# Mutating a nanobody against a Methanomicrobia peptidase A2 domain-containing protein

Target sequence: MGRVFREVKIRSNIGEDEVRALFDTGASRTFIRNDIAKKIGSLVELRRPRIATLGDGENKIKIKEGIFLEISLDDYVISTDADVSDKLAHELIIGASTMQEWGIVVDAESEKVVIKERKTSFELV

Starting nanobody (VHH): QVQLVESGGALVQPGGSLRLSCAASGFTIGKRRMRWYRQAPGKEREWVAGMWASDGKTSYEDSVKGRFTISRDDARNTVYLQMNSLKPEDTAVYYCNVFAEDEYWGQGTQVTVSS

Computed backbone of the complex, before any changes:
Amino acid sequence: MGRVFREVKIRSNIGEDEVRALFDTGASRTFIRNDIAKKIGSLVELRRPRIATLGDGENKIKIKEGIFLEISLDDYVISTDADVSDKLAHELIIGASTMQEWGIVVDAESEKVVIKERKTSFELV
Amino acid sequence: QVQLVESGGALVQPGGSLRLSCAASGFTIGKRRMRWYRQAPGKEREWVAGMWASDGKTSYEDSVKGRFTISRDDARNTVYLQMNSLKPEDTAVYYCNVFAEDEYWGQGTQVTVSS
């Protein structure tokens, strides 16, 4: 499966950062590394920890905390909750559910993120 | 082989200054995102300063703003952290972090601020 990276700006309730995001169609949820999450926002402890499967489907991690993120792709701003983990090899993994909600498509051949349908301009106005 | 080597850590009195260096080999620092982290004994590693890849904008953790400055020298392939007005709470091992094809960390350099 092709892997597509982009530098993105992220924001939560405390601050912001510039990070490298992996757009991963093999992940259902969005994940952020703990050191970055703590820098930009307040973490919310999950009532029931979740089990997440990363990458190849054999690595499982326990998710105990989450954070709300705004993610800027140039002038397109999306929002999502993200699972927080200190077991990530990447800073931010944007998963399939987030991409589908916000009309984002990964073209692995061109190594580009394509915004097929911009959601904010229709749903929030 | 990609390598980051920090240097410049020392014992210094409160109010003193140090300049840390992070020399890179095996890749060009250039337009890469660069950060400094520090870790005091028994604490989690914390972000200190960063330089954005997109435009070179610098940012700093609140407790070091106005005292610390991140910079780079492309000809020497080196990242710097100038630390002024050092305080005992700045005592830590300082780590250079650079994102290239992957995320790279140096081995750290010890800064101790004490009388």

The target is a peptidase A2 domain-containing protein from Methanomicrobia, and the sequence shown may be just one domain of it. The site of interest includes strand residues D17, E18, V19, R20, R33 and E65, helical residues N34, D35, I36, K38 and K39, and loop residues D86, A89 and E91. It is a highly charged surface, with acidic and basic side chains close together.

Nothing here is measured in a lab: the structures are computed, and each effect is judged by how a prediction model rates the interface. Numbering runs sequentially along each chain, with no antibody scheme. Each candidate is made from the current lead and compared with it, beginning with the starting nanobody.

## Positions across the three CDRs

The first candidate carries F99E in the binder's CDR3, and it is predicted to bind worse than the start. The mutation trades a hydrophobic ring for a negative charge. Neither this candidate nor the starting nanobody can be placed reliably on the target, so there is no particular contact to blame.

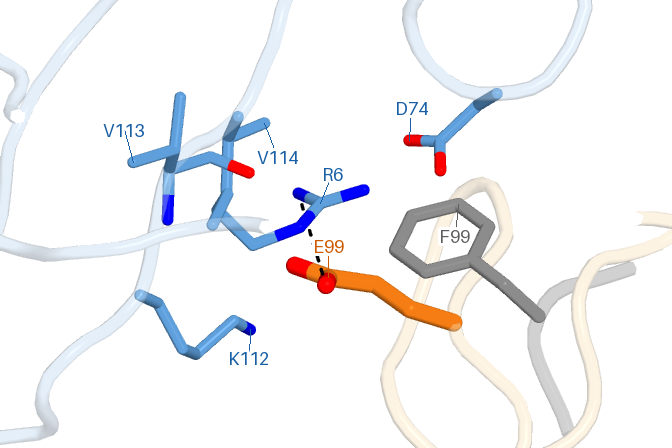
F99E with the old binder laid onto the new pose, showing the old side chain in gray, the new one in orange, and target R6, D74, K112, V113 and V114 in blue. Here and below, any dashes link polar atoms that lie close in one sampled model; some don't hold up in repeat predictions, and the text doesn't count them.

R35N, in the binder's CDR1, also lowers predicted binding. Asparagine can still form hydrogen bonds, but it has neither the reach nor the positive charge of arginine. Those properties could matter against a target with so many acidic residues, although with both poses uncertain this is only a guess.

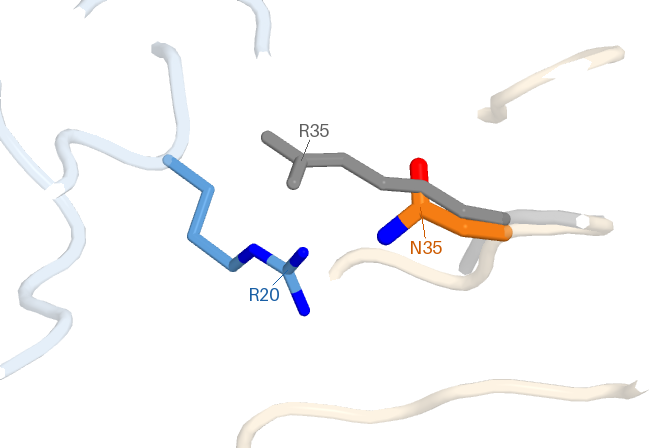
R35N and target R20, with the old binder laid onto the new pose.

Next comes R35D/S54L/E103D, one mutation in each CDR, and the combination is predicted to bind worse. It reverses the charge at binder position 35, replaces a small hydroxyl side chain with a greasy one at 54, and shortens the acid at 103. There is still no dependable pose, and the three effects cannot be separated.

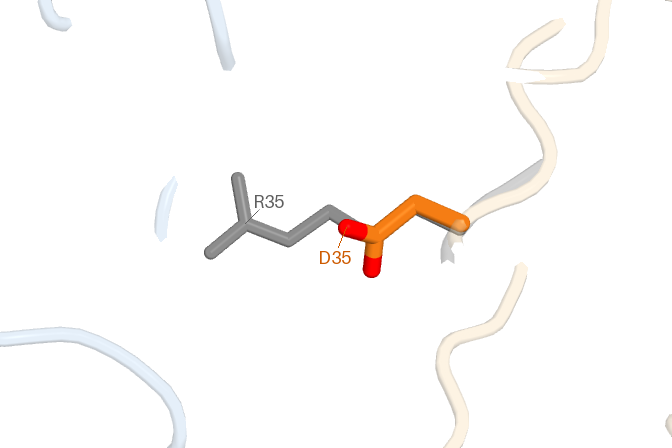
R35D with the old binder laid onto the new pose and no target residue close enough to draw.

With E103T alone in CDR3, the nanobody is again predicted to bind worse. A long, flexible acid becomes a short, branched, neutral residue, so simply removing a negative charge here does not help. The placement remains too uncertain to say why.

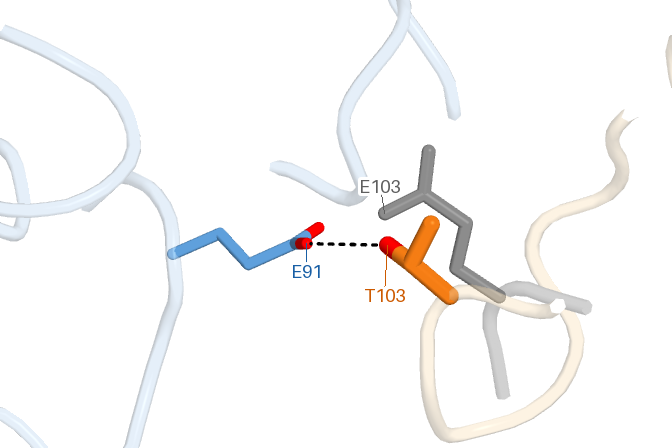
E103T and target E91, with the old binder laid onto the new pose.

S54Y puts an aromatic ring into CDR2, and the prediction is for worse binding. Tyrosine keeps a hydroxyl but holds it much farther from the backbone, on a far bulkier side chain. Size may be the problem, though no trustworthy contacts are available to check that. The starting nanobody remains the current lead.

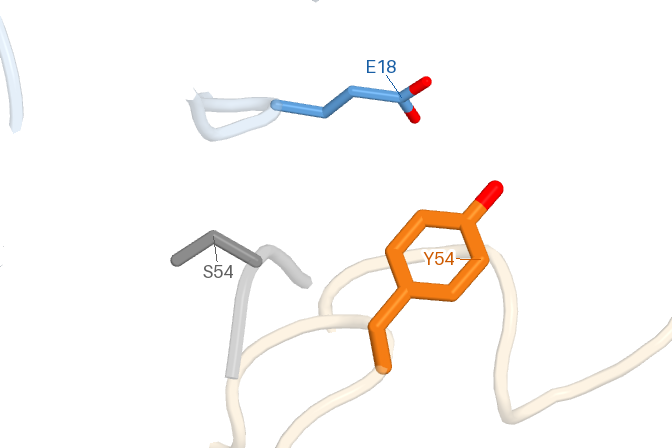
S54Y and target E18, with the old binder laid onto the new pose.

## The end of CDR2 and binder position 35

The candidate with T58I in CDR2 is predicted to bind far better, and it becomes the current lead. The nanobody now takes up a well-defined position on the target, yet I58 itself makes no consistent contact with it, so direct contacts do not explain the gain. Threonine and isoleucine are both beta-branched, and exchanging the hydroxyl for more hydrocarbon might alter local packing or the way CDR2 is presented. Whatever the cause, I58 is carried forward.

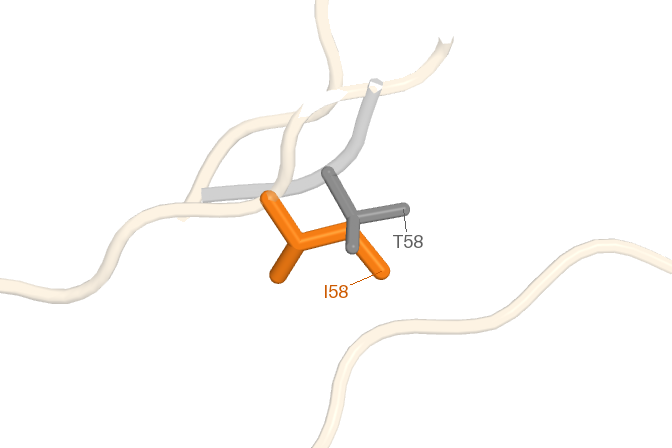
T58I, with no target residue near enough to be drawn.

R35Y/S54K/S59D, spanning CDR1 and CDR2, is predicted to bind far worse than this new lead. In the lead, binder R35 forms salt bridges with target D17 and E91 and a hydrogen bond to the backbone of E18, despite sitting near the target's positive R33 and K39. Binder S54 hydrogen bonds to target E18 through both backbone and side chain, while binder S59 only grazes target K39.

The triple mutant no longer has a reliable pose. Tyrosine cannot replace the salt bridges of arginine, which makes R35Y a reasonable suspect and fits the earlier results at that position, but either of the other mutations could contribute.

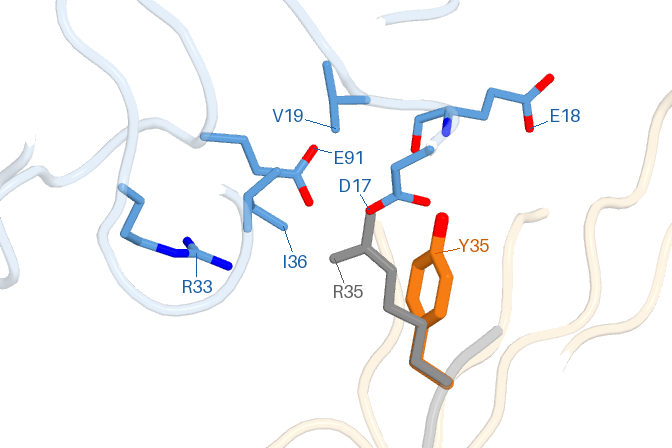
R35Y laid onto the earlier design's pose, with target D17, E18, V19, R33, I36 and E91.

## Around target E18, R20 and E91

F99M in CDR3 improves predicted binding and joins T58I in the current lead. Methionine lies against target R20 and E91, just as phenylalanine does. Elsewhere, binder R33 gives up a salt bridge to target E7 and its packing against E18 and V19, so the gain does not come with any added contacts. One reading is that a flexible, nonpolar chain fits against these two long target side chains more comfortably than a rigid ring. The earlier F99E result suggests that flexibility is not enough when it comes with a negative charge.

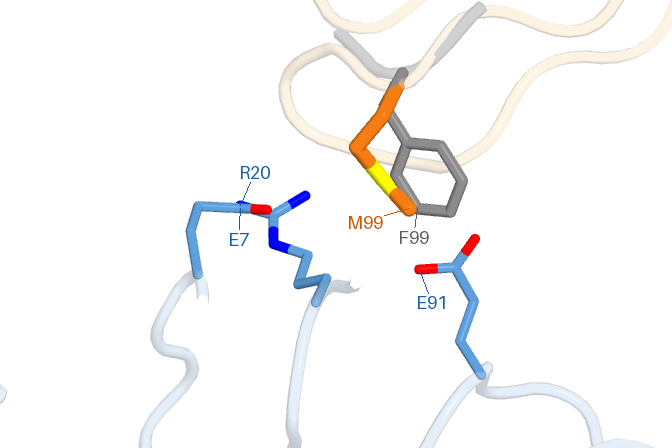
F99M with target E7, R20 and E91.

Reversing a CDR1 charge with R33D gives a candidate predicted to bind far worse. Binder R33 (the target also has an R33) forms a salt bridge with target E91 in the current lead, and with aspartate there the pose becomes uncertain. The likely explanation is that the short acid loses this attraction and may be repelled by the acidic patch.

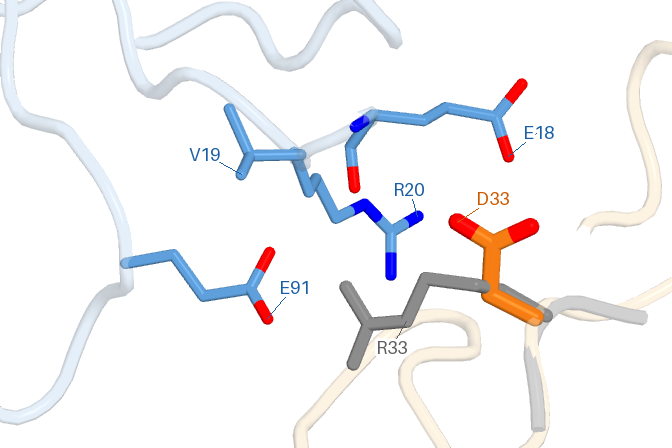
Binder R33D laid onto the earlier design's pose, with target E18, V19, R20 and E91.

A53G removes a single methyl group from CDR2, and the result is predicted to bind better. The backbone at binder position 53 hydrogen bonds to target E18 both before and after, so the contacts alone do not account for the difference. Glycine can adopt backbone angles that are unfavorable for alanine, which may let the loop settle with less strain. The current lead is now A53G/T58I/F99M.

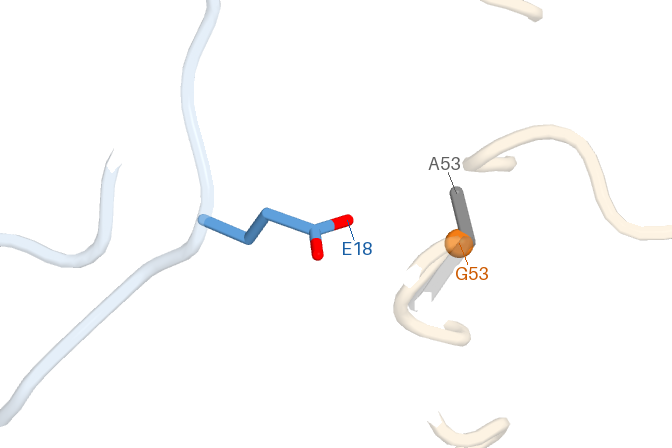
A53G with target E18.

For R33I in the binder's CDR1, predicted binding is far worse. Isoleucine cannot maintain the salt bridge to target E91, and the nanobody again lacks a settled position. This is a useful comparison with R33D: because a neutral replacement also does badly, repulsion cannot explain both results. The loss of a long, positive side chain is the simpler inference.

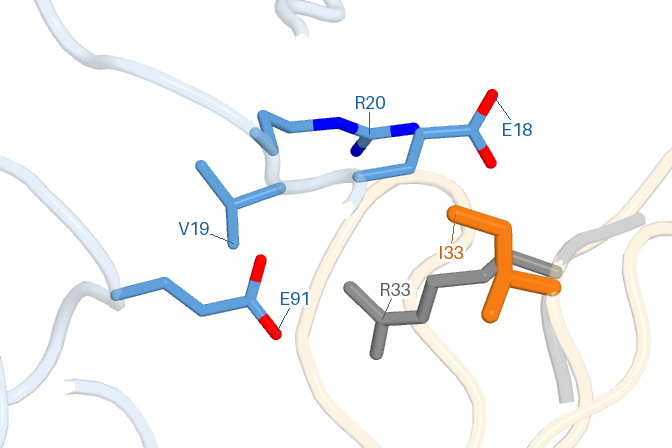
Binder R33I laid onto the earlier design's pose, alongside target E18, V19, R20 and E91.

Two residues along, R35P is likewise predicted to bind far worse. Binder R35 in the lead still bridges target D17 and E91 and donates a hydrogen bond to the E18 backbone, whereas the proline candidate cannot be placed with confidence. Proline's side chain offers none of those interactions, and its ring may also distort the binder's own strand. Since every candidate that replaces R35 fares worse, the missing arginine is probably at least part of the cause.

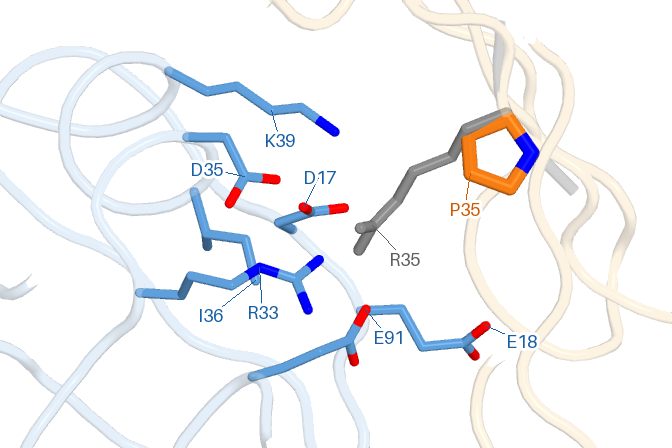
R35P laid onto the earlier design's pose, with target D17, E18, R33, D35, I36, K39 and E91.

A100E adds an acid to CDR3, and predicted binding falls a long way. Binder A100 uses its backbone to hydrogen bond to target R20, so a glutamate might look like an easy way to add a salt bridge. Instead, the pose becomes unreliable. Perhaps the larger side chain disturbs that backbone approach, or its charge suits the wider acidic surface poorly. A nearby opposite charge does not guarantee a workable geometry.

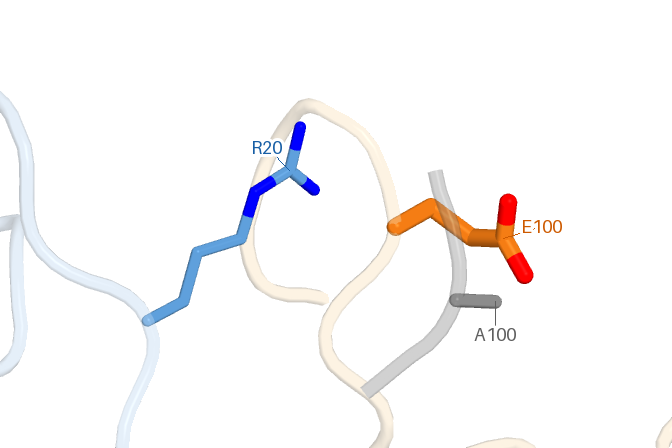
A100E with target R20.

## CDR2 and CDR3 along the target strand

W52E/E101D/D102E combines a CDR2 mutation with two in CDR3, and it is predicted to bind better. All three enter the current lead. The local contacts would hardly suggest this: binder W52 rests against target K9, E16, D17 and E18, whereas E52 loses that packing and sits near the like charges of D17 and E18. Binder position 101 keeps its backbone hydrogen bond to target R20, and position 102 still only brushes that residue.

The new contacts appear elsewhere. In the binder's framework, E44 gains a hydrogen bond to target N34 and R45 gains a salt bridge to target D35, while E103 in CDR3 now packs against target E91. Binder R35 is also no longer close to the positive target R33. In exchange, the hydrogen bonds from binder Y37 to target D35 and from the binder G53 backbone to target E18 disappear. This looks like a shift in how the whole nanobody sits, though no single mutation can be credited with it.

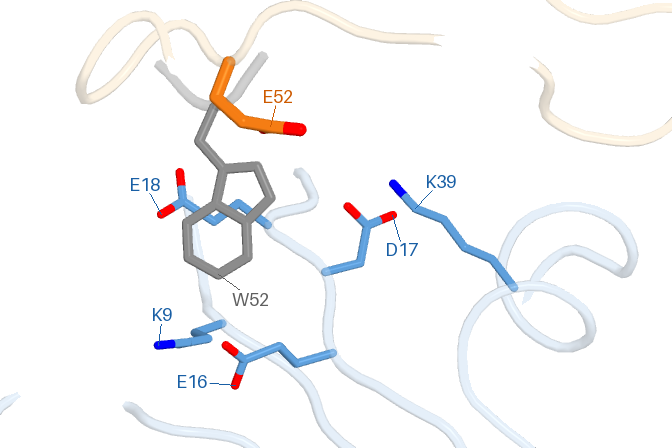
W52E with target K9, E16, D17, E18 and K39.

Within CDR3, M99F/A100S/E102D produces a candidate predicted to bind far worse. The restored F99 still lies against target R20 and E91, and position 102 remains marginal. S100, however, makes only glancing contact with target R20 where A100 has a backbone hydrogen bond, and binder E103 loses its packing on target E91. These losses could explain the drop and would fit a preference for alanine at 100. The candidate also undoes the favorable F99M, though, so A100S cannot take all the blame.

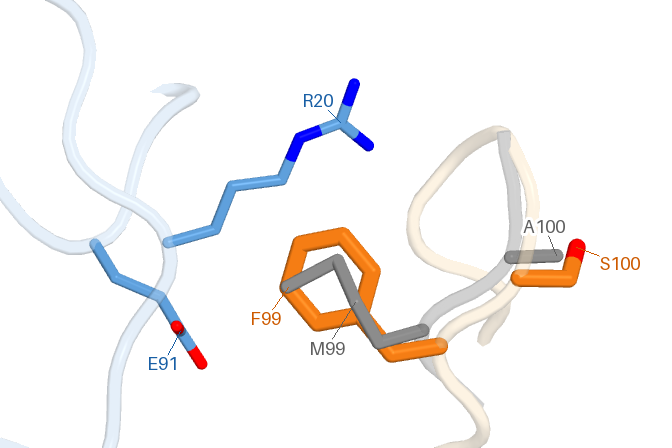
M99F and A100S with target R20 and E91.

E52R/S54K/M99F puts two positive charges in CDR2 and phenylalanine back in CDR3, and the prediction is far worse binding. On paper, R52 should relieve the repulsion between binder E52 and target D17 and E18, and K54 could pair with E18. But the candidate also replaces the serine that hydrogen bonds to E18 and the methionine against target R20 and E91, and no clear pose emerges. Crowding by the long side chains is one possibility, although the mutations are not tested separately here. The current lead stays as it is.

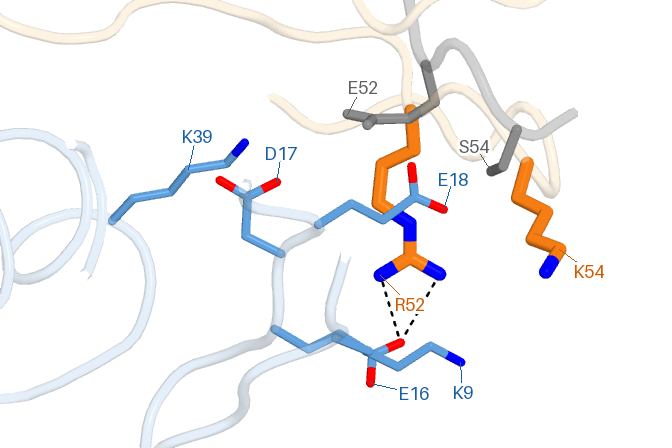
E52R and S54K laid onto the earlier design's pose, with target K9, E16, D17, E18 and K39.

## The whole interface

The best design overall is W52E/A53G/T58I/F99M/E101D/D102E. It is predicted to bind far better than the start, and its interface is modelled with confidence.

Final sequence: QVQLVESGGALVQPGGSLRLSCAASGFTIGKRRMRWYRQAPGKEREWVAGMEGSDGKISYEDSVKGRFTISRDDARNTVYLQMNSLKPEDTAVYYCNVMADEEYWGQGTQVTVSS

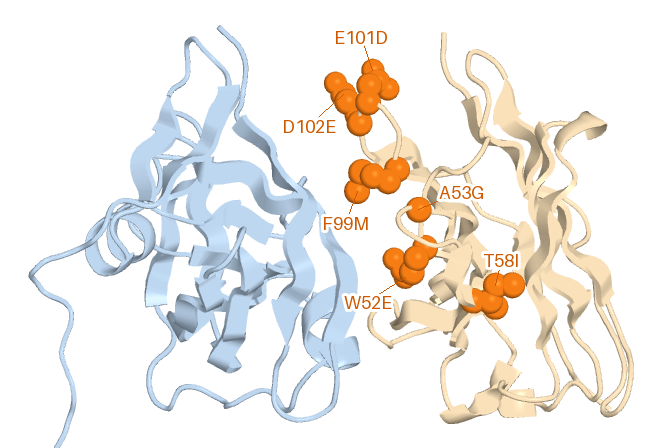
The whole final complex, with the target in pale blue, the binder in pale orange and the side chains that differ from the start as orange spheres.

Against this target, the predictions favor arginines at binder positions 33 and 35. In the final model, both form salt bridges with target E91 and hydrogen bonds to the E18 backbone, and R35 also reaches target D17. In CDR3, they favor a flexible, nonpolar methionine at 99 against target R20 and E91, and a small alanine at 100, with the backbones of 100 and 101 hydrogen bonding to R20. Binder E103 supplies a long acid that pairs with target R33.

In CDR2, the preferred residues are glycine at 53, a small serine at 54 to hydrogen bond with target E18, and isoleucine at 58, whose large benefit appears to be indirect. The framework covers the target's helix: binder Y37 and R45 meet target D35, binder E44 meets target N34 and K38, and binder W47 rests on target K39. No candidate mutates these framework positions, so their importance is untested.

The predictions argue against replacing either CDR1 arginine, putting glutamate at 99 or 100, enlarging 54 or shortening 103. They also discourage choosing mutations by charge matching alone, since the favored design tolerates E52 beside two target acids, while the candidate with positive residues at 52 and 54 and phenylalanine at 99 is predicted to bind far worse.